# Fitting a minibinder to a Thalassolituus glutaredoxin family protein

The site on this glutaredoxin family protein from Thalassolituus asks one small binder to handle several kinds of chemistry. Hydrophobic side chains need cover, charged groups need partners, and exposed loop backbone needs hydrogen bonds good enough to replace water. The structures and outcomes described here all come from computer prediction, and none is an experimental measurement.

Target sequence: MQRILILLIAAGAAYYVLNPSSSGTTPSAASGRVYIEPGAYRNVQVELYATDWCPYCKQARAFMDKEGISYIEYNVEQDVAALQRQKALLGEKYNPSKANVPFFVANGHTKKGYSEARFIKFLQIAAAAPK

Starting binder, 89 residues: DIVFDSETLFAIRRFLKRIKDDPKLVEFEKDEYKKIIKYLIKELEEKRRELKRAIKSSDDEEDEGQYKSMYSLVSNIIDIARDVLKKLN

This is the structural model for those sequences.
Amino acid sequence: MQRILILLIAAGAAYYVLNPSSSGTTPSAASGRVYIEPGAYRNVQVELYATDWCPYCKQARAFMDKEGISYIEYNVEQDVAALQRQKALLGEKYNPSKANVPFFVANGHTKKGYSEARFIKFLQIAAAAPK
Amino acid sequence: DIVFDSETLFAIRRFLKRIKDDPKLVEFEKDEYKKIIKYLIKELEEKRRELKRAIKSSDDEEDEGQYKSMYSLVSNIIDIARDVLKKLN
Repeated sequence: MQRILILLIAAGAAYYVLNPSSSGTTPSAASGRVYIEPGAYRNVQVELYATDWCPYCKQARAFMDKEGISYIEYNVEQDVAALQRQKALLGEKYNPSKANVPFFVANGHTKKGYSEARFIKFLQIAAAAPK
Repeated sequence: DIVFDSETLFAIRRFLKRIKDDPKLVEFEKDEYKKIIKYLIKELEEKRRELKRAIKSSDDEEDEGQYKSMYSLVSNIIDIARDVLKKLN
């Protein structure tokens, strides 16, 4: 058993992904932070930290594709640099016992988790008050 | 007890996929790897039951979603592990 556990840990402990990462571009806020046109959140560019197996990541992709929202995706299972950026951005909110995906960055705002209503609110805030 | 955090599960999944794609990697110690994988499946099934309880006890949609995503990951690893056992027979 001990040899068995060591082999599993050793074989899988290192993350050897040499994947290129891409940078996102944040759109500028409109005329101010008080008023947002209905649907203006569709112009926010999103960085998605995700995995291939995550059901709520699929829902987020589907929503953004349907709404025409531009996003750049990082696979945190295969991209060590992306995982480290996610951990740094989440700080104390990173929970190793949870999936921590999907994770979103837009205009300096961050969000862990997905539901359509909360994601729309996140995008509205990101559009209205860019950091 | 094995601690199944997300990074450990990522590593396990990657390892099992490599064996599934190329069983020769473990050919000379095939019986030992079968023992490891059977033990791993047993531990992962326990983790999955724990996650199912966490899903049922969650009162927040996004927190529930985090547990559901972990459940999906663990289920996928179990499926891969079972496929590997078939290939090592």

Each trial mutates the current lead, initially the starting binder, and is compared with it. Mutated residues always belong to the binder.

## Trial 1: phenylalanine in place of Glu61, alanine in place of Ser72

Glu61, in a binder loop, rests against target Ser115. Ser72, in helix 3, touches target Pro55 and hydrogen-bonds to the backbone of Trp53. The pair of mutations is predicted to be harmful, and the lead stands.

Phe61 meets target Ser115 and Arg118, while Ala72, lacking a hydroxyl, keeps only Pro55. Binder Asp60 loses its salt bridge to target Arg118, and binder Glu62 loses target Lys111 and Tyr114. Neither mutation can be blamed individually.

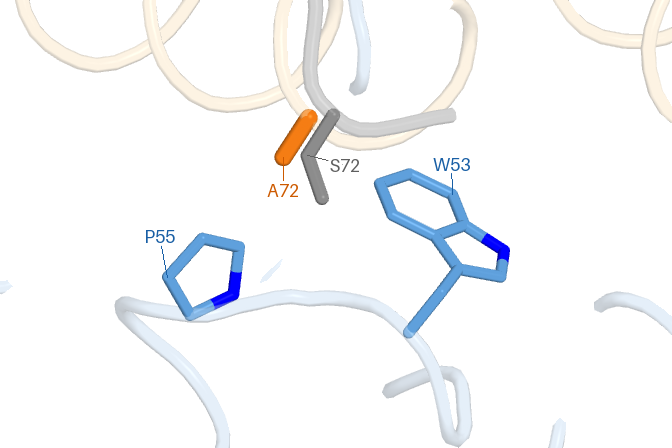
Alanine in place of Ser72 near target Trp53 and Pro55, with the old side chain gray, the new one orange and target residues blue. Each close-up shows one of several predicted models, with close polar atoms joined by dashes; the text goes by what most predictions agree on, which may be fewer bonds.

## Trial 2: glutamine in place of Glu7, proline in place of Glu29

From helix 1, Glu7 lies against target Leu83 and forms a salt bridge with Lys87. Glu29, in a loop, has no consistent partner. This combination is predicted to be harmful and is dropped.

No reliable binding arrangement emerges. Losing the charge opposite Lys87 may matter, though proline also restricts the backbone.

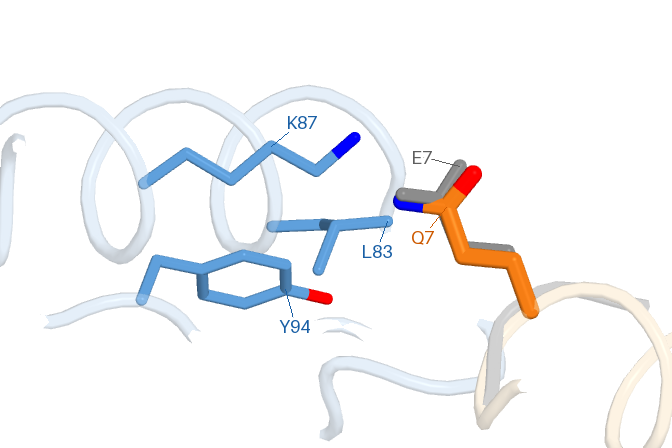
Glutamine in place of Glu7, with target Leu83, Lys87 and Tyr94.

## Trial 3: arginine in place of Tyr67

Tyr67, in helix 3, leans on target Lys98. Arginine here is predicted to be harmful, so tyrosine stays.

The binder's position becomes uncertain. An aromatic ring can cushion a lysine's hydrocarbon chain, whereas a second positive charge probably repels it.

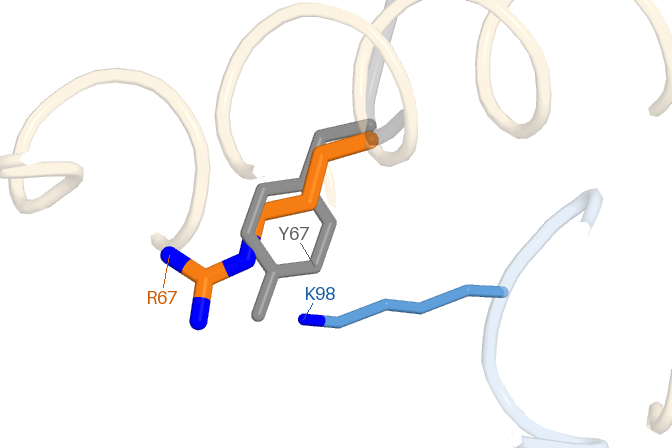
Arginine in place of Tyr67, beside target Lys98.

## Trial 4: tyrosine in place of Gln66

Gln66, also in helix 3, touches target Lys98 and hydrogen-bonds to the backbone of Ala99, Asn100 and Val101. Tyrosine is predicted to be very harmful and is discarded.

The complex has no dependable geometry. Glutamine's slim amide both donates and accepts hydrogen bonds, a fit to this loop that a bulky ring is unlikely to reproduce.

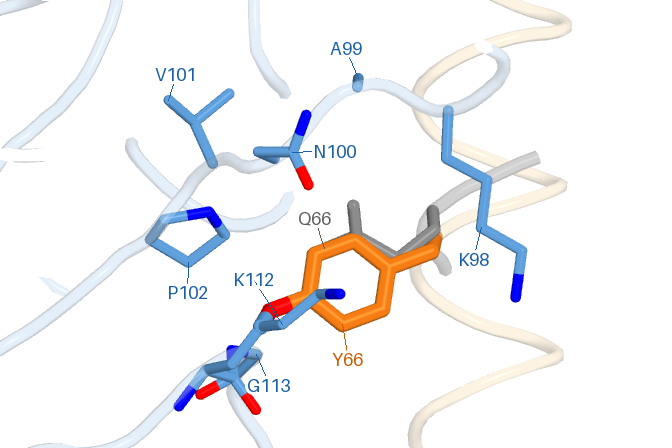
Tyrosine in place of Gln66, with target Lys98 through Pro102, Lys112 and Gly113.

## Trial 5: methionine in place of Glu61, phenylalanine in place of Glu62

Glu61 touches target Ser115. Its neighbor Glu62 forms salt bridges with target Lys111 and Arg118, lies along Gly113 and Tyr114, and hydrogen-bonds to Ser115 through both backbone and side chain. Together the mutations are predicted to be very harmful, and neither is kept.

The binder cannot be placed with confidence. Removing the carboxylate from this basic patch is a plausible cause, but the effects are not separated.

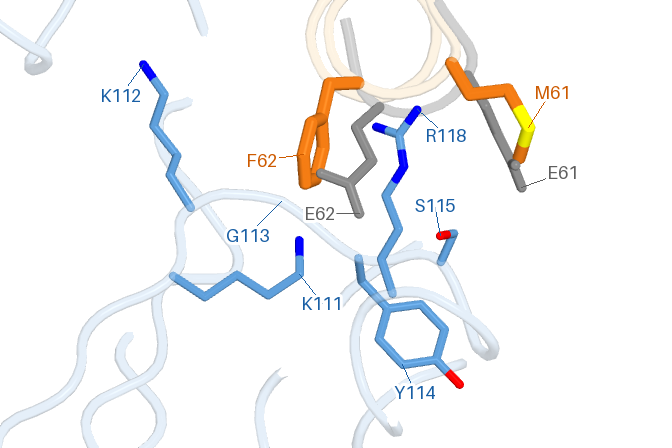
Methionine in place of Glu61 and phenylalanine in place of Glu62, laid onto the earlier design's pose near target Lys111, Ser115 and Arg118.

## Trial 6: arginine in place of Glu62, leucine in place of Gln66

Glu62 serves the target's basic patch, and Gln66 the backbone from Ala99 to Val101. The change is predicted to be strongly harmful, leaving the lead as it is.

No convincing complex forms. Arginine brings like charges together and leucine's side chain cannot hydrogen-bond, so either could be responsible.

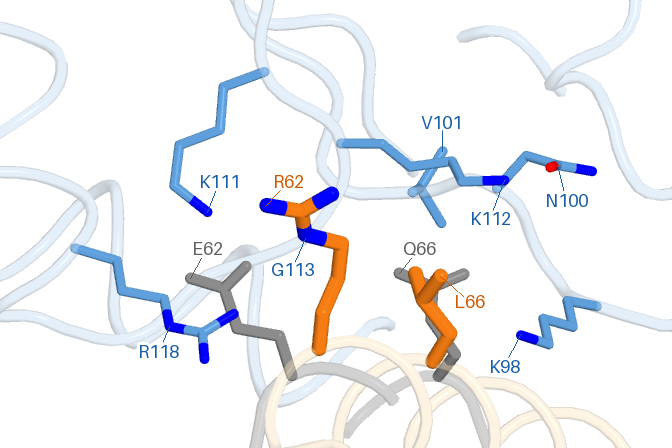
Arginine in place of Glu62 and leucine in place of Gln66, near target Lys98, Asn100, Val101, Lys111 and Arg118.

## Trial 7: glutamate in place of Asp63 and of Met70

Loop residue Asp63 pairs with target Lys98, while Met70, in helix 3, covers target Lys98 and Ala99. These mutations are predicted to be harmful and are set aside.

The docking is unresolved. Position 63 keeps its charge but lengthens, and position 70 may now press a carboxylate against a surface better suited to a nonpolar chain.

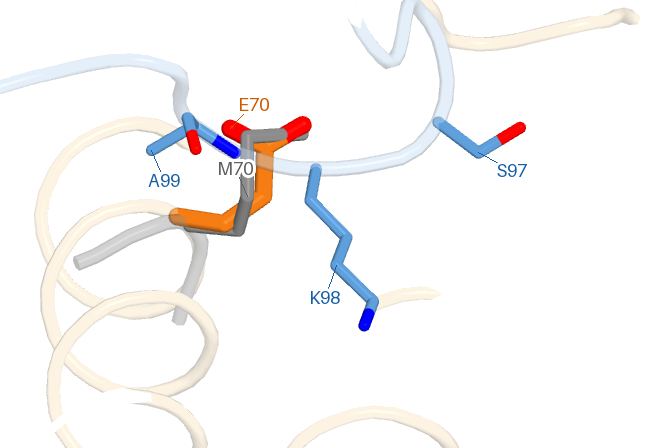
Glutamate in place of Met70, with target Ser97, Lys98 and Ala99.

## Trial 8: glutamine in place of Glu62, tyrosine in place of Gln66

Glu62 bridges target Lys111 and Arg118, and Gln66 bonds to the target's loop backbone. The pairing is predicted to be very harmful and goes no further.

Again the arrangement is uncertain. Tyr66 does comparable damage alone, so this trial says little about neutralizing Glu62.

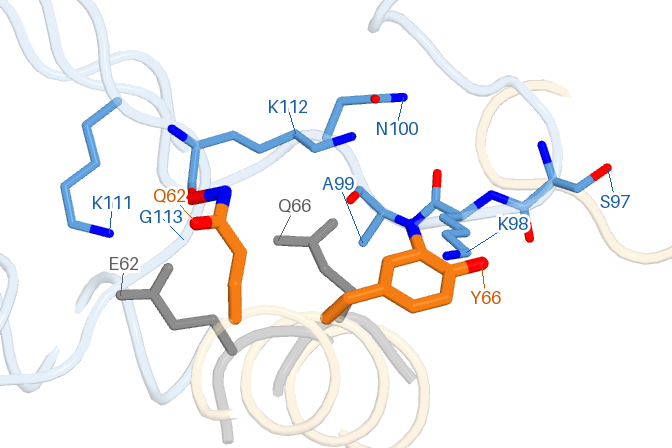
Glutamine in place of Glu62 and tyrosine in place of Gln66, near target Ser97 through Asn100 and Lys111 through Gly113.

## Trial 9: methionine in place of Asp5, aspartate in place of Ser6, leucine in place of Glu29

Asp5 touches target Pro96, and Ser6, in helix 1, shares a backbone hydrogen bond with that proline. Glu29 has no regular contact. All three together are predicted to be severely harmful, and none is retained.

No trustworthy placement results. The close approach to Pro96 may be disturbed, but the cause cannot be isolated.

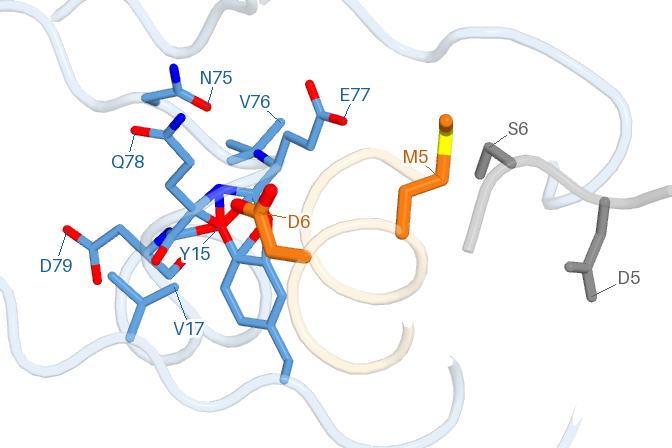
Methionine in place of Asp5 and aspartate in place of Ser6, laid onto the earlier design's pose, with target Tyr15, Val17 and Asn75 through Asp79.

## Trial 10: tyrosine in place of Asp63

Asp63 forms a salt bridge with target Lys98. Tyrosine is predicted to be harmful, so aspartate remains.

The binder finds no clear position. Both the lost charge and the added bulk could contribute; with trial 7, this suggests a short acid fits best.

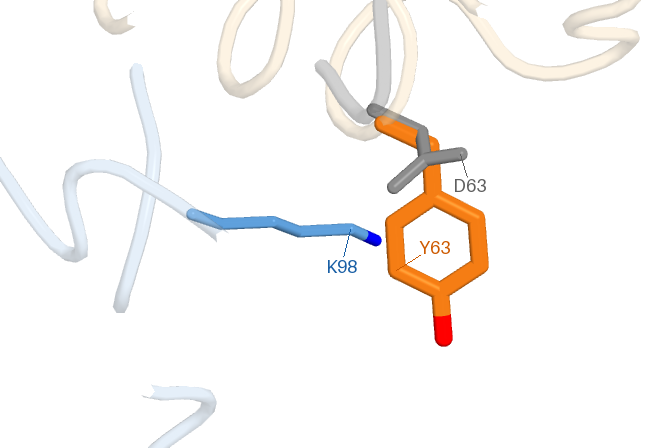
Tyrosine in place of Asp63, beside target Lys98.

## Trial 11: isoleucine in place of Asp5 and of Met70

Asp5 sits against target Pro96, and Met70 against target Lys98 and Ala99. The double mutation is predicted to be very harmful and is abandoned.

The complex is poorly defined. Branched isoleucine may not follow the surface as flexible methionine does, though losing Asp5 could equally be the cause.

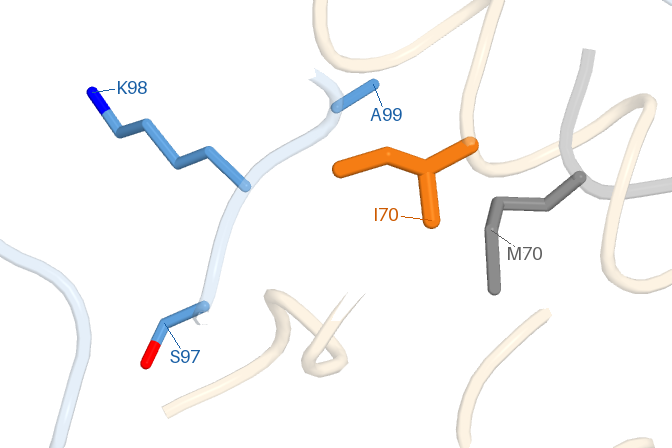
Isoleucine in place of Met70, with target Ser97, Lys98 and Ala99.

## Trial 12: glutamine in place of Glu7

Glu7, which contacts target Leu83 and Lys87, now changes alone. The mutation is predicted to be very harmful, and glutamate stays.

No reliable arrangement is found. Glutamine nearly matches glutamate in shape, which points to the charge opposite Lys87 as the important feature. Why trial 2 suffers less is unexplained.

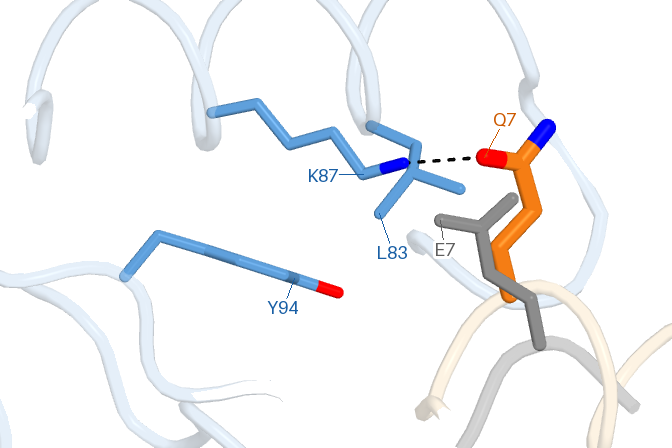
Glutamine in place of Glu7, near target Leu83, Lys87 and Tyr94.

## Trial 13: methionine in place of Arg14, asparagine in place of Phe15, glutamate in place of Lys68

In helix 1, Arg14 touches target Tyr15 and Phe15 touches target Leu8. In helix 3, Lys68 lies against target Tyr56. The set is predicted to be helpful and becomes the current lead.

Met14 rests on target Glu77, Asn15 has no stable partner, and Glu68 adds a hydrogen bond to its contact with Tyr56. Binder Ser6 also gains a hydrogen bond to target Tyr94. These polar contacts may explain the improvement, but credit belongs to the set.

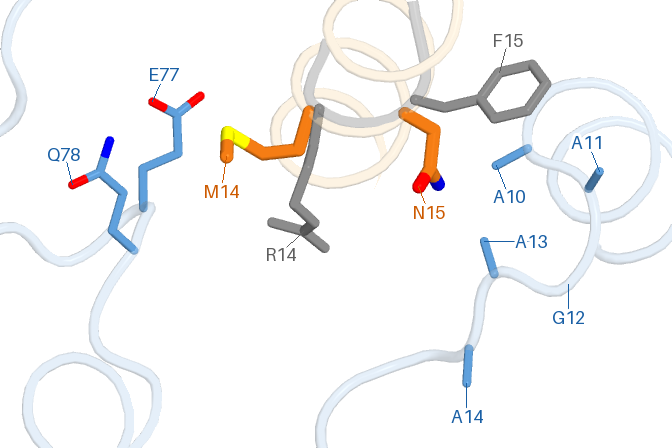
Methionine in place of Arg14 and asparagine in place of Phe15, with target Ala10 through Ala14, Glu77 and Gln78.

## Trial 14: aspartate in place of Glu62

Glu62 still spans target Lys111, Gly113, Tyr114, Ser115 and Arg118. Shortening it by one carbon is predicted to be harmful, so the lead is unchanged.

Asp62 keeps only the salt bridge to Arg118, which binder Glu61 now also engages. Charge alone seems insufficient: an acid apparently must reach across the patch.

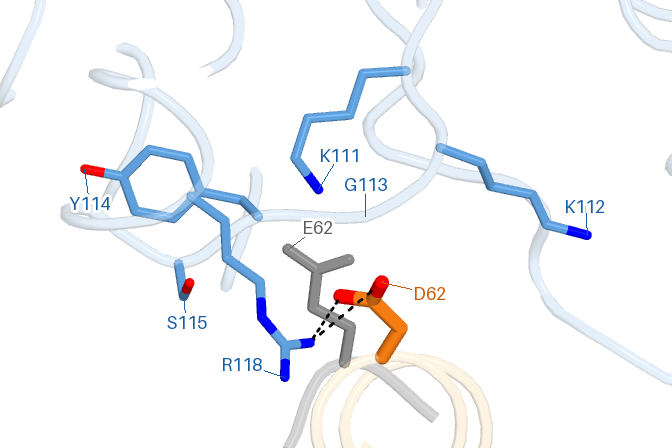
Aspartate in place of Glu62, with target Lys111 through Ser115 and Arg118.

## Trial 15: phenylalanine in place of Glu61

In the current lead, Glu61 only grazes target Ser115. Phenylalanine is predicted to be very helpful and is carried forward.

Phe61 itself makes no lasting target contact. Binder Glu64 gains a salt bridge to target Lys111 and contact with Gly113, and binder Glu62 gains a backbone hydrogen bond with target Arg118. Meanwhile Glu62 releases Lys111 and Tyr114, and binder Asp60 releases Arg118.

The benefit is probably indirect, through a rearranged loop. Trial 1 shares the mutation and the losses without the Glu64 gains, but it includes Ala72 and starts from a different lead, so the contrast has no single explanation.

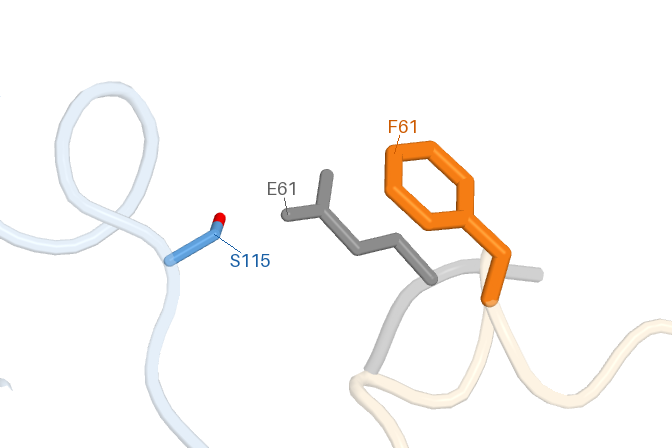
Phenylalanine in place of Glu61, near target Ser115.

## Trial 16: threonine in place of Ser6, alanine in place of Ile36

Ser6 hydrogen-bonds to target Tyr94 and the backbone of Pro96 and Lys98. Ile36, in helix 2, meets target Ile4, Leu5 and Leu8. The two mutations are predicted to be helpful and join the lead.

Thr6 gives up Tyr94 but keeps the backbone bonds and adds another to Pro96. Ala36 retains Ile4 and Leu5. Binder Phe10 gains target Val76, binder Asn15 bonds to the backbone of target Leu7 and Ala10, and binder Ile2 leaves target Leu5. A smaller residue 36 may let the target's first helix settle differently, although neither mutation is tested alone.

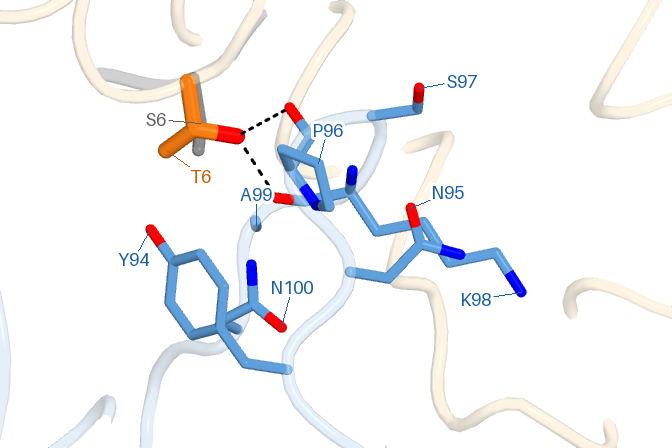
Threonine in place of Ser6, with target Tyr94 through Asn100.

## Trial 17: aspartate in place of Met14, leucine in place of Tyr33, tyrosine in place of Glu64

Met14 touches target Glu77 and Gln78, and Tyr33, in helix 2, touches target Ile4. Glu64 now bridges target Lys111 and Arg118, lies along Gly113 and Tyr114, and hydrogen-bonds to Ser115. This trio is predicted to be very harmful and is rejected.

The binder's placement is no longer credible. Tyr64 removes a well-connected carboxylate and Asp14 puts an acid near Glu77; both are plausible causes, and Leu33 may contribute.

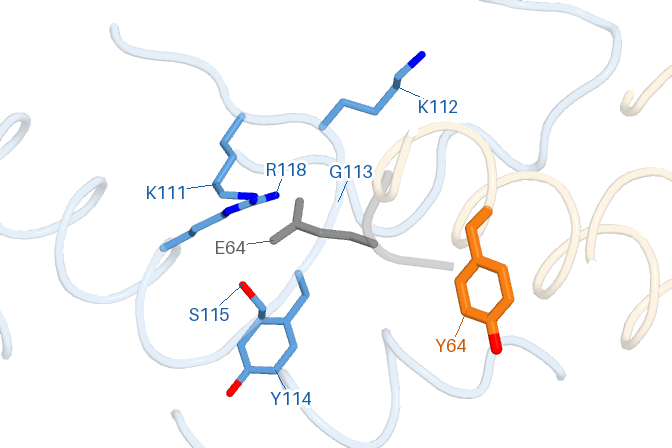
Tyrosine in place of Glu64, laid onto the earlier design's pose beside target Lys111 through Ser115 and Arg118.

## Trial 18: glutamate in place of Lys35

Lys35, in helix 2, brushes target Met1. Reversing its charge is predicted to be harmless but brings no clear gain, so lysine stays.

Glu35 likewise only skims Met1, and binder Glu32 gains a salt bridge to target Arg3. This position probably lies too near the edge to matter much.

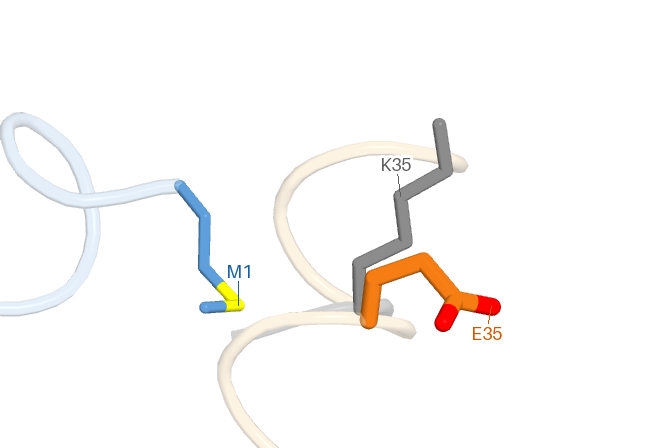
Glutamate in place of Lys35, near target Met1.

## The resulting design

The best design comes from trial 16 and carries Thr6, Met14, Asn15, Ala36, Phe61 and Glu68. It is predicted to be a large improvement on the start, with a confidently modelled interface.

Final sequence: DIVFDTETLFAIRMNLKRIKDDPKLVEFEKDEYKKAIKYLIKELEEKRRELKRAIKSSDDFEDEGQYESMYSLVSNIIDIARDVLKKLN

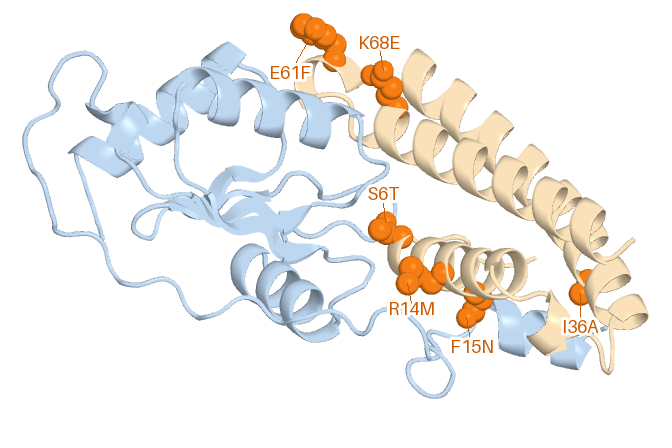
The final complex, with the target pale blue, the binder pale orange and side chains that differ from the start as orange spheres.

## What this target wants from a binder

The predictions favor well-placed acids opposite the target's basic residues: binder Glu7 at Lys87, Asp63 at Lys98, and the long side chains of Glu62 and Glu64 at the Lys111 and Arg118 patch. They also favor hydrogen bonds to the target's loop from Pro96 to Val101, supplied by the amide of binder Gln66 and a small hydroxyl-bearing residue at position 6, with binder Tyr67 and Met70 covering target Lys98.

In the final model, binder Phe10 and Leu73 cover target Trp53, binder Arg13 pairs with target Asp52 and Glu77, and binder Tyr33, Ala36 and Tyr39 meet the target's hydrophobic first helix. These positions are not tested individually. Phenylalanine at binder position 61 is favored in the later background, apparently for its effect on the loop.

The predictions argue against neutralizing Glu7, shortening Glu62, putting tyrosine at 63 or 66, or setting a positive charge at 67. Here, hydrophobic bulk appears to be a poor substitute for a polar group that already has good partners.